# Nanobody variants against a TRASH domain-containing protein from Bacillota

Target sequence: MKLQEVDSSTSYHSGYGAGSGEVIREEYKCPCGNGKVIYEKDDIPGFKETNIYSTCKECDEKFEFGRGTAKEKK

Starting nanobody, numbered sequentially: QVQLVESGGGSVQPGESLRLSCQASGRLSDIRTVAWYRQAPGKQRELVARINSEGIILYGDSAWGRFTISRDNTRNTVYLQMTSLNVEDTAVYYCNGRMKRSPSSDLFRMYWGRGTQVTVSS

Modelled complex:
Amino acid sequence: MKLQEVDSSTSYHSGYGAGSGEVIREEYKCPCGNGKVIYEKDDIPGFKETNIYSTCKECDEKFEFGRGTAKEKK
Amino acid sequence: QVQLVESGGGSVQPGESLRLSCQASGRLSDIRTVAWYRQAPGKQRELVARINSEGIILYGDSAWGRFTISRDNTRNTVYLQMTSLNVEDTAVYYCNGRMKRSPSSDLFRMYWGRGTQVTVSS
Repeated sequence: MKLQEVDSSTSYHSGYGAGSGEVIREEYKCPCGNGKVIYEKDDIPGFKETNIYSTCKECDEKFEFGRGTAKEKK
Repeated sequence: QVQLVESGGGSVQPGESLRLSCQASGRLSDIRTVAWYRQAPGKQRELVARINSEGIILYGDSAWGRFTISRDNTRNTVYLQMTSLNVEDTAVYYCNGRMKRSPSSDLFRMYWGRGTQVTVSS
């Protein structure tokens, strides 16, 4: 299923220690509507990481998330 | 599968120091990135510090110059040494671990500890 995007931003993360970099953040309404699904992509030296997670524990247990998508677990 | 347990929180006076520990239940060397975050009441969770498996470190704006993150794979523990504490450092401090979902992927699985309270008051 496709999720409703409710916010997006690109921020600049100042590097103290490592170098600086950008973080892309997108927020989506979770399937039950009580929380959010967060897509974060870090483009920071040493920390090139993509994280997708939910603030809703029930939805996190029921769904697998992609960028702006959710698929029921079986 | 991975559990992270924070310890070392407590109440201190302004100007004092405190050392937080985050111990992993599995091998810490299997966790690509360990980070400390904090959340004060009514505020968003913010990054304090990150350290990857190669020893590369990143500090948040509020921690730079005062806090030190370190990683001891033999003890399966990551430390946050905090100095020159002030009332604005009062928060719940959370340990976060990030593991690659596969060796060739930049997609990660995250694990959170339950947090440890740090209170700075006169």

All structures and binding effects here are computed and would need confirming by experiment.

## Arg32Glu/Phe108Tyr/Met110Pro

These mutations alter CDR1 and CDR3 of the starting binder, which has no reliable pose to show contacts. With them, the binder is predicted to grip the target better, and this variant becomes the reference, the best design so far.

Tyr108 packs against target Glu49 and Asn51 and forms backbone hydrogen bonds with Thr50 and Ile52, suggesting strand pairing. Pro110 rests on target Tyr53, and Glu32 meets target Glu49 despite their like charges. No mutation can be credited alone.

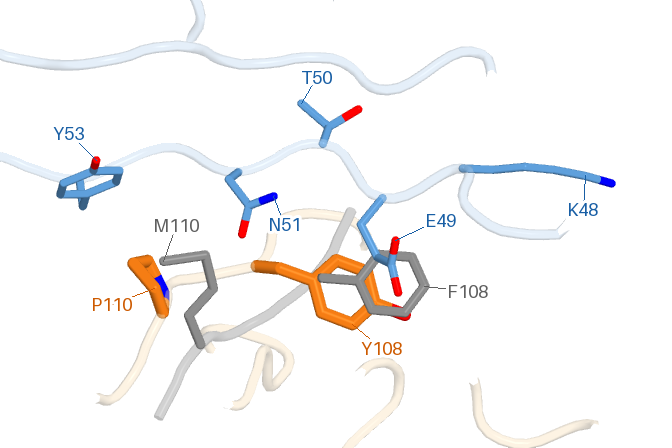
Phe108Tyr/Met110Pro near target Glu49, Asn51 and Tyr53, with old side chains gray, new ones orange and target residues blue. Dashes in these pictures mark polar contacts in a single prediction; the text goes by what most predictions agree on, which may be fewer bonds.

## Arg101Pro/Leu107Phe/Tyr108Phe

Binder Arg101 forms a salt bridge with target Asp60 and hydrogen-bonds to the target backbone. Leu107 lies against target Thr50 and Ile52, beside the strand-pairing Tyr108. The combination is predicted to be detrimental to binding, and no reliable pose remains. Proline cannot supply arginine's charge or hydrogen bonds, one plausible cause.

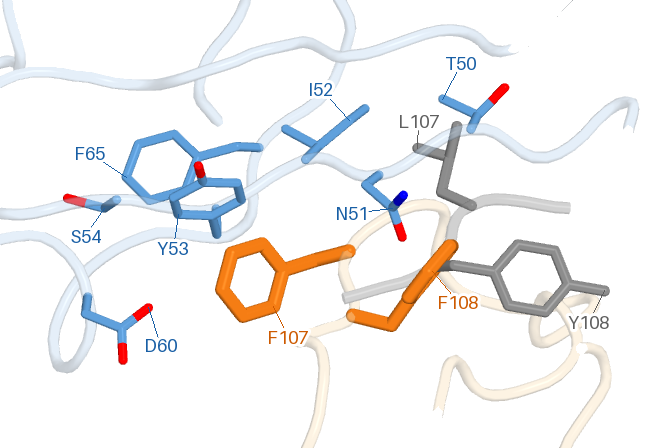
Tyr108Phe/Leu107Phe near target Thr50, Asn51 and Ile52.

## Arg98Gln

In CDR3, Arg98 forms salt bridges with target Glu40, Asp42 and Glu49. With glutamine here, the binder is expected to bind less readily. Its placement becomes uncertain, perhaps because glutamine gives up the charge while remaining fairly long.

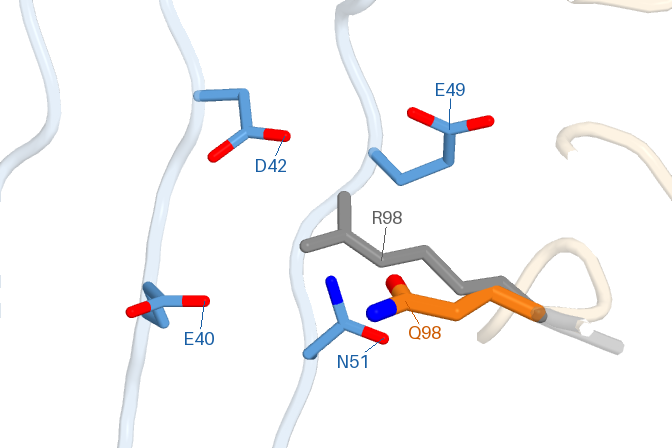
Arg98Gln overlaid on the reference pose, near target Glu40, Asp42 and Glu49.

## Ile51Phe/Asn52Leu/Leu107Tyr

In CDR2, Ile51 grazes target Phe47, while Asn52 packs against it and hydrogen-bonds to the Gly46 backbone. Leu107 contacts target Thr50 and Ile52. Binding is expected to fall far below the reference, with no dependable pose. Losing asparagine's polar group or adding bulky rings could be responsible.

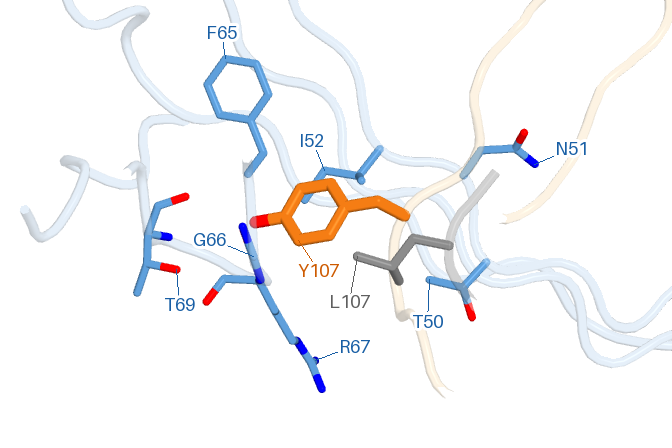
Leu107Tyr overlaid on the reference pose, near target Thr50, Ile52 and Phe65.

## Asp106His

Binder Asp106, in CDR3, only brushes target Thr50. With histidine, the predicted grip is much worse, and no clear pose emerges. So slight a contact does not explain the loss; aspartate may help shape the loop.

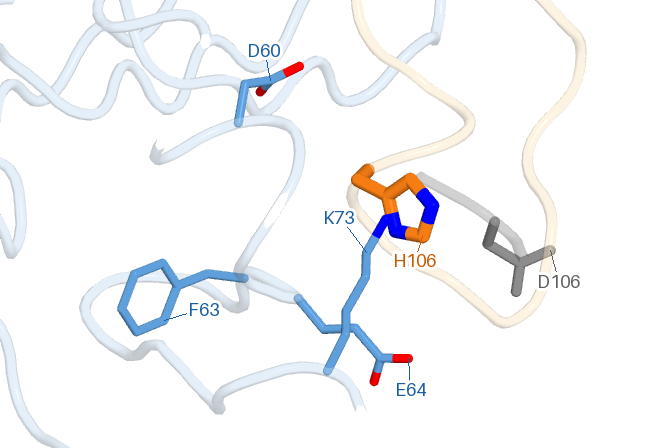
Asp106His overlaid on the reference pose, with target Asp60, Phe63, Glu64 and Lys73.

## Arg98Asn

This mutation replaces the binder arginine that bridges to target Glu40, Asp42 and Glu49. It is predicted to be highly beneficial for binding, and the variant becomes the reference.

Asn98 hydrogen-bonds to target Glu49, while binder Arg109 gains packing on Tyr53 and Pro110 on Asn51. A side chain shorter than arginine or glutamine may let CDR3 settle closer, outweighing the lost salt bridges.

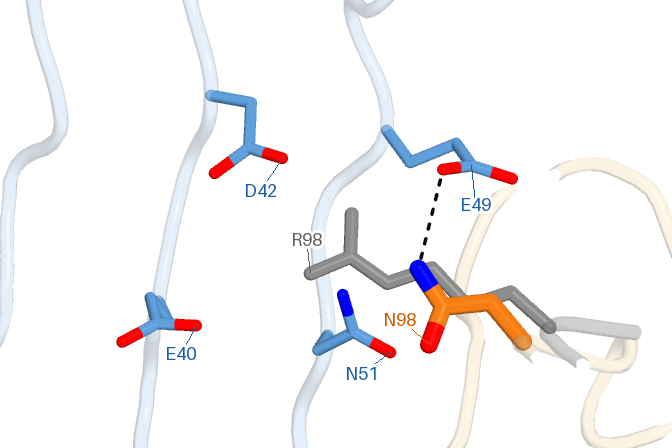
Arg98Asn near target Glu40, Asp42, Glu49 and Asn51.

## Ile56Thr/Tyr108Arg/Pro110Tyr

Binder Ile56 touches target Ala18, Gly46 and Phe47, Tyr108 pairs with the target strand, and Pro110 covers target Asn51 and Tyr53. The variant is expected to bind far less readily.

Arg108 gains a salt bridge to target Glu49 but loses the backbone bond to Ile52. Thr56 leaves target Gly46, Tyr110 misses Tyr53, and CDR1 loses contacts with Glu49. The new charge pair apparently cannot make up for the poorer fit.

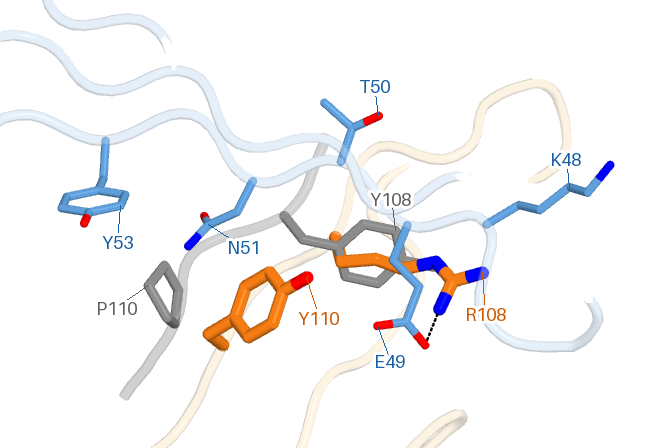
Tyr108Arg/Pro110Tyr near target Glu49, Asn51 and Tyr53.

## Thr33Phe/Leu58Phe/Arg109Tyr

Binder Thr33 hydrogen-bonds to target Glu49, Leu58 nestles against Gly15, Tyr16 and Phe47, and Arg109 forms a salt bridge with Asp60. Predicted binding drops sharply from the reference, leaving no reliable pose. The rings remove a hydroxyl and a charge that suit these acidic partners, and may also crowd the interface.

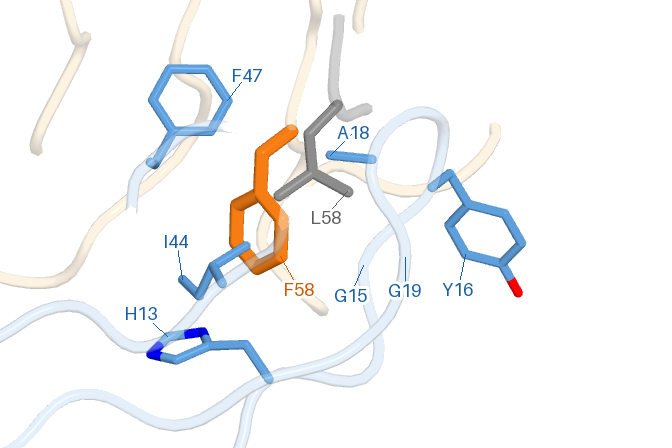
Leu58Phe near target Gly15, Tyr16 and Phe47.

## Ile31Phe/Ile57Trp

Binder Ile31 has no steady contact, and Ile57 makes a backbone hydrogen bond with target Ala18. With both replaced, the modelled grip improves, making this the new reference.

Trp57 keeps that bond and adds packing on target Tyr16 and Gly17, although Asn98 loses its hydrogen bond to Glu49. A broad ring plausibly suits this glycine-rich loop, whose backbone is accessible. Phe31 makes no lasting contact, but an indirect contribution remains possible.

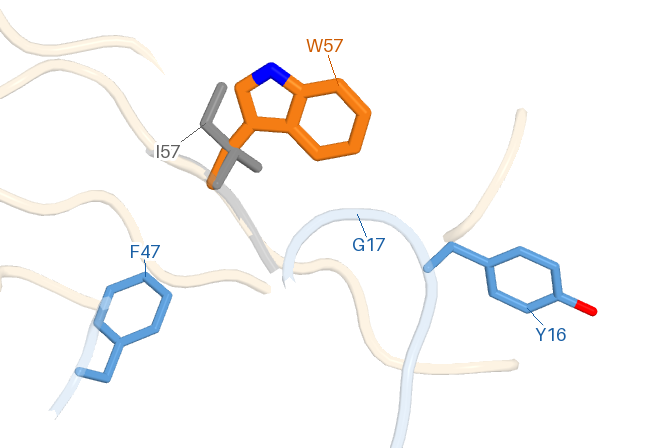
Ile57Trp near target Tyr16, Gly17 and Phe47.

## Leu107Glu

Binder Leu107 packs against target Thr50 and Ile52. Glutamate here is predicted to harm binding. It keeps only the Ile52 contact, and its charge probably suits this largely nonpolar patch poorly.

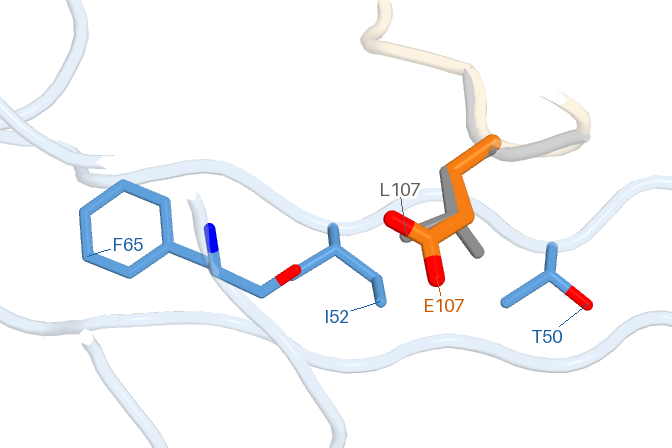
Leu107Glu near target Thr50, Ile52 and Phe65.

## Glu32His/Tyr59Ser/Asn98Tyr

Binder Glu32 rests on target Glu49, Tyr59 shares a backbone bond with Tyr16, and Asn98 now just grazes Glu49 and Asn51. This variant is expected to bind much less readily and has no settled pose. Tyrosine may be too large for position 98, though the other mutations could matter as much.

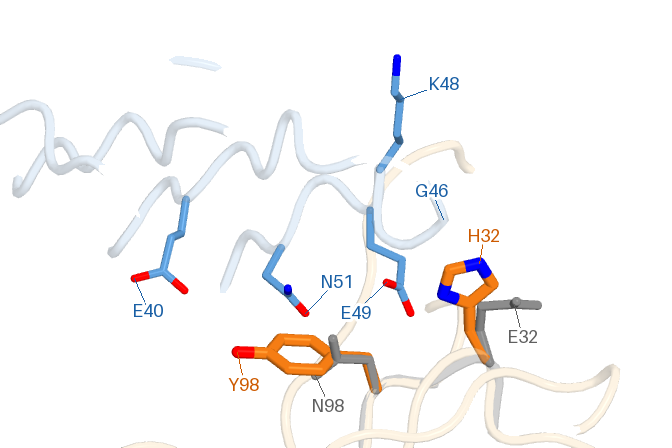
Asn98Tyr/Glu32His overlaid on the reference pose, near target Glu40, Glu49 and Asn51.

## Ile56Phe/Tyr108Ile/Arg109Thr

Binder Ile56 contacts target Gly46, Tyr108 pairs with Thr50 and Ile52, and Arg109 reaches Tyr53 and Asp60. Binding is expected to decrease greatly relative to the reference.

The pose shifts. Phe56 still touches target Gly46, but Ile108 loses the backbone bond to Thr50 and Thr109 makes no steady contact. Weaker CDR3 anchoring is a likely cause.

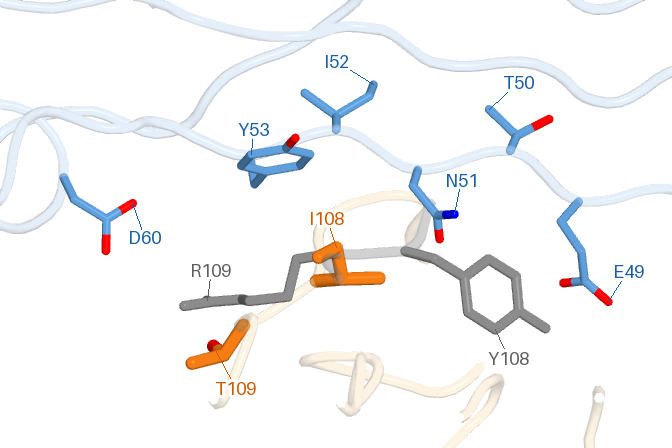
Tyr108Ile/Arg109Thr near target Thr50, Ile52, Tyr53 and Asp60.

## Asn98Arg/Arg109Tyr/Pro110Arg

Binder Asn98 lightly touches target Glu49 and Asn51, Arg109 bridges to Asp60, and Pro110 lies on Asn51 and Tyr53. With these mutations, the predicted grip is far worse and the pose unresolved. Undoing the favorable Arg98Asn probably contributes, as may losing the Arg109 salt bridge and proline's rigidity.

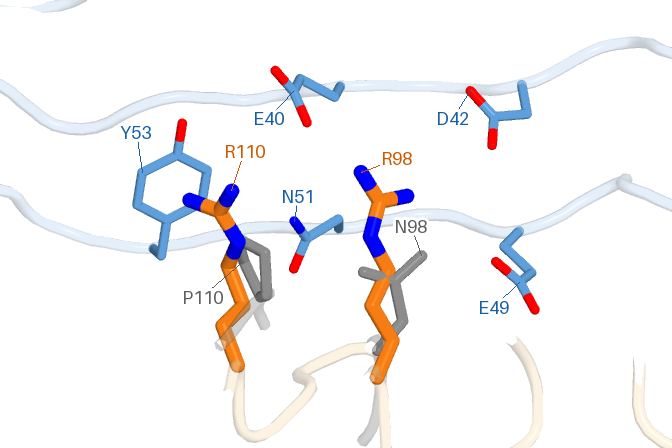
Pro110Arg/Asn98Arg near target Glu40, Asp42, Glu49 and Tyr53.

## Leu58Ile

Binder Leu58 contacts target Gly15 through Ala18, plus Phe47. The mutation is predicted to be roughly neutral for binding, so the reference keeps leucine. Ile58 loses target Tyr16 and Gly17 but retains the rest, suggesting that a similarly sized aliphatic side chain suffices.

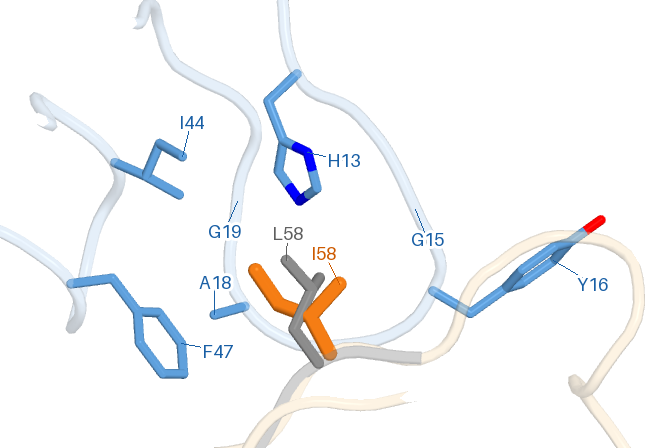
Leu58Ile near target Gly15, Tyr16, Ala18 and Phe47.

## Leu107Thr/Arg109Ser/Pro110Asn

These binder residues cover target Thr50 through Tyr53, with Arg109 also reaching Asp60. The variant is expected to bind far less readily.

The binder shifts: Thr107 hydrogen-bonds to target Glu64 and Asn110 to Asp60, while Ser109 hardly engages. These new polar contacts seem a poor trade for the original packing and salt bridge.

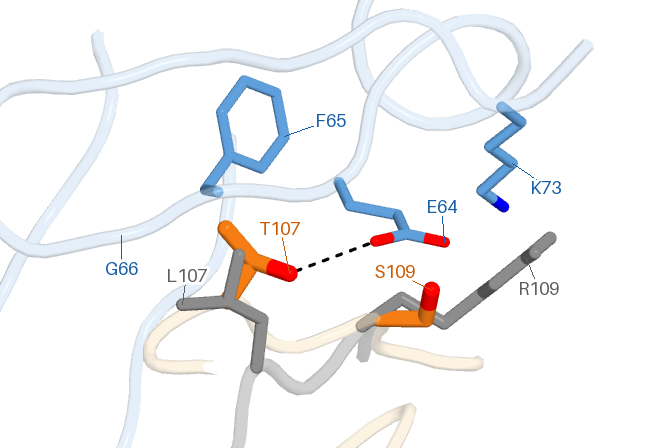
Leu107Thr/Arg109Ser near target Glu64, Phe65 and Lys73, with the earlier binder overlaid on the new pose.

## Met99Lys/Ser104Asp/Leu107Ile

In CDR3, Met99 and Ser104 have no steady target contacts, while Leu107 sits on target Thr50 and Ile52. Binding is expected to increase, and the variant becomes the reference.

Ile107 keeps the same partners, Lys99 and Asp104 make no lasting contacts, and binder Arg101 gains packing on target Phe65. The loop may be better organized, with β-branched isoleucine favoring a strand, but the individual effects are not separated.

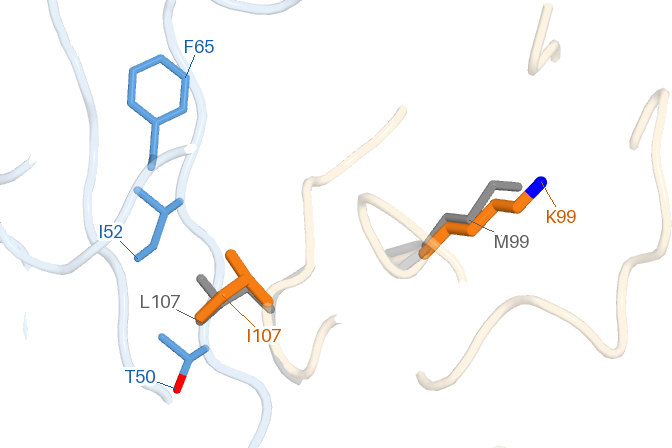
Leu107Ile/Met99Lys with target Thr50, Ile52 and Phe65.

## Tyr108Gln/Pro110Gly

Binder Tyr108 pairs with the target strand and packs on Glu49 and Asn51, while Pro110 contacts Asn51 and Tyr53. With both replaced, the modelled grip is much worse, and no credible pose survives. Removing the rings probably costs packing, and glycine may loosen the loop.

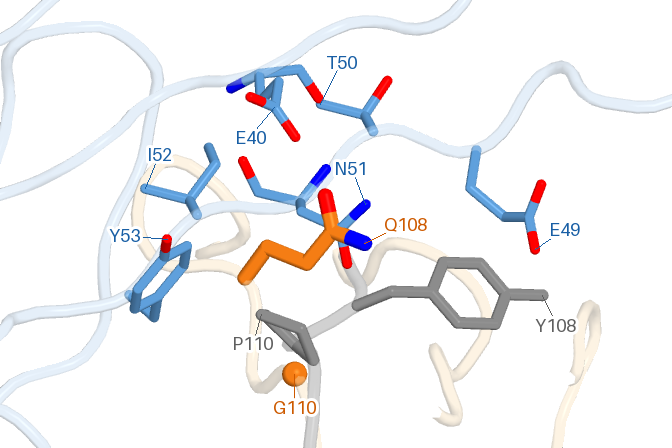
Tyr108Gln/Pro110Gly overlaid on the reference pose, near target Glu49, Asn51 and Tyr53.

## The final design

The best design is the Met99Lys/Ser104Asp/Leu107Ile variant, which also carries Ile31Phe, Arg32Glu, Ile57Trp, Arg98Asn, Phe108Tyr and Met110Pro. It has a confidently modelled interface and is predicted to bind far better than the start.

Final sequence: QVQLVESGGGSVQPGESLRLSCQASGRLSDFETVAWYRQAPGKQRELVARINSEGIWLYGDSAWGRFTISRDNTRNTVYLQMTSLNVEDTAVYYCNGNKKRSPDSDIYRPYWGRGTQVTVSS

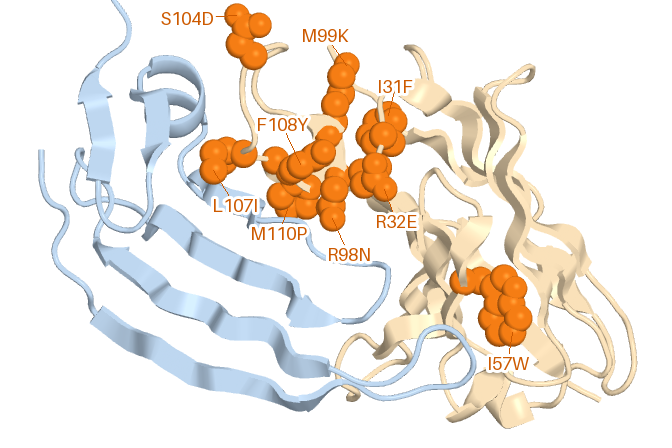
The final complex, with the target pale blue, the binder pale orange and side chains that differ from the start as orange spheres.

## What this target wants

The predictions favor a CDR3 that pairs with the target's Thr50–Tyr53 strand, using isoleucine or leucine at binder position 107, tyrosine at 108 and proline at 110. Arg101 and Arg109 complement target Asp60. At binder position 98, short, neutral asparagine is preferred even though acidic residues lie nearby.

On the target's loops, the models favor binder Trp57 over Tyr16 and Gly17, with leucine or isoleucine at 58 against Phe47. Binder Trp57 and Tyr59 supply backbone hydrogen bonds, while the small polar Thr33 and Asn52 bond to target Glu49 and Gly46, respectively.

The clearest things to avoid, each predicted to weaken binding on its own, are glutamate at binder position 107, histidine at 106, and glutamine or arginine in place of Asn98. Replacing Arg101, Tyr108, Arg109 or Pro110 also looks risky, though that evidence comes only from combined mutations.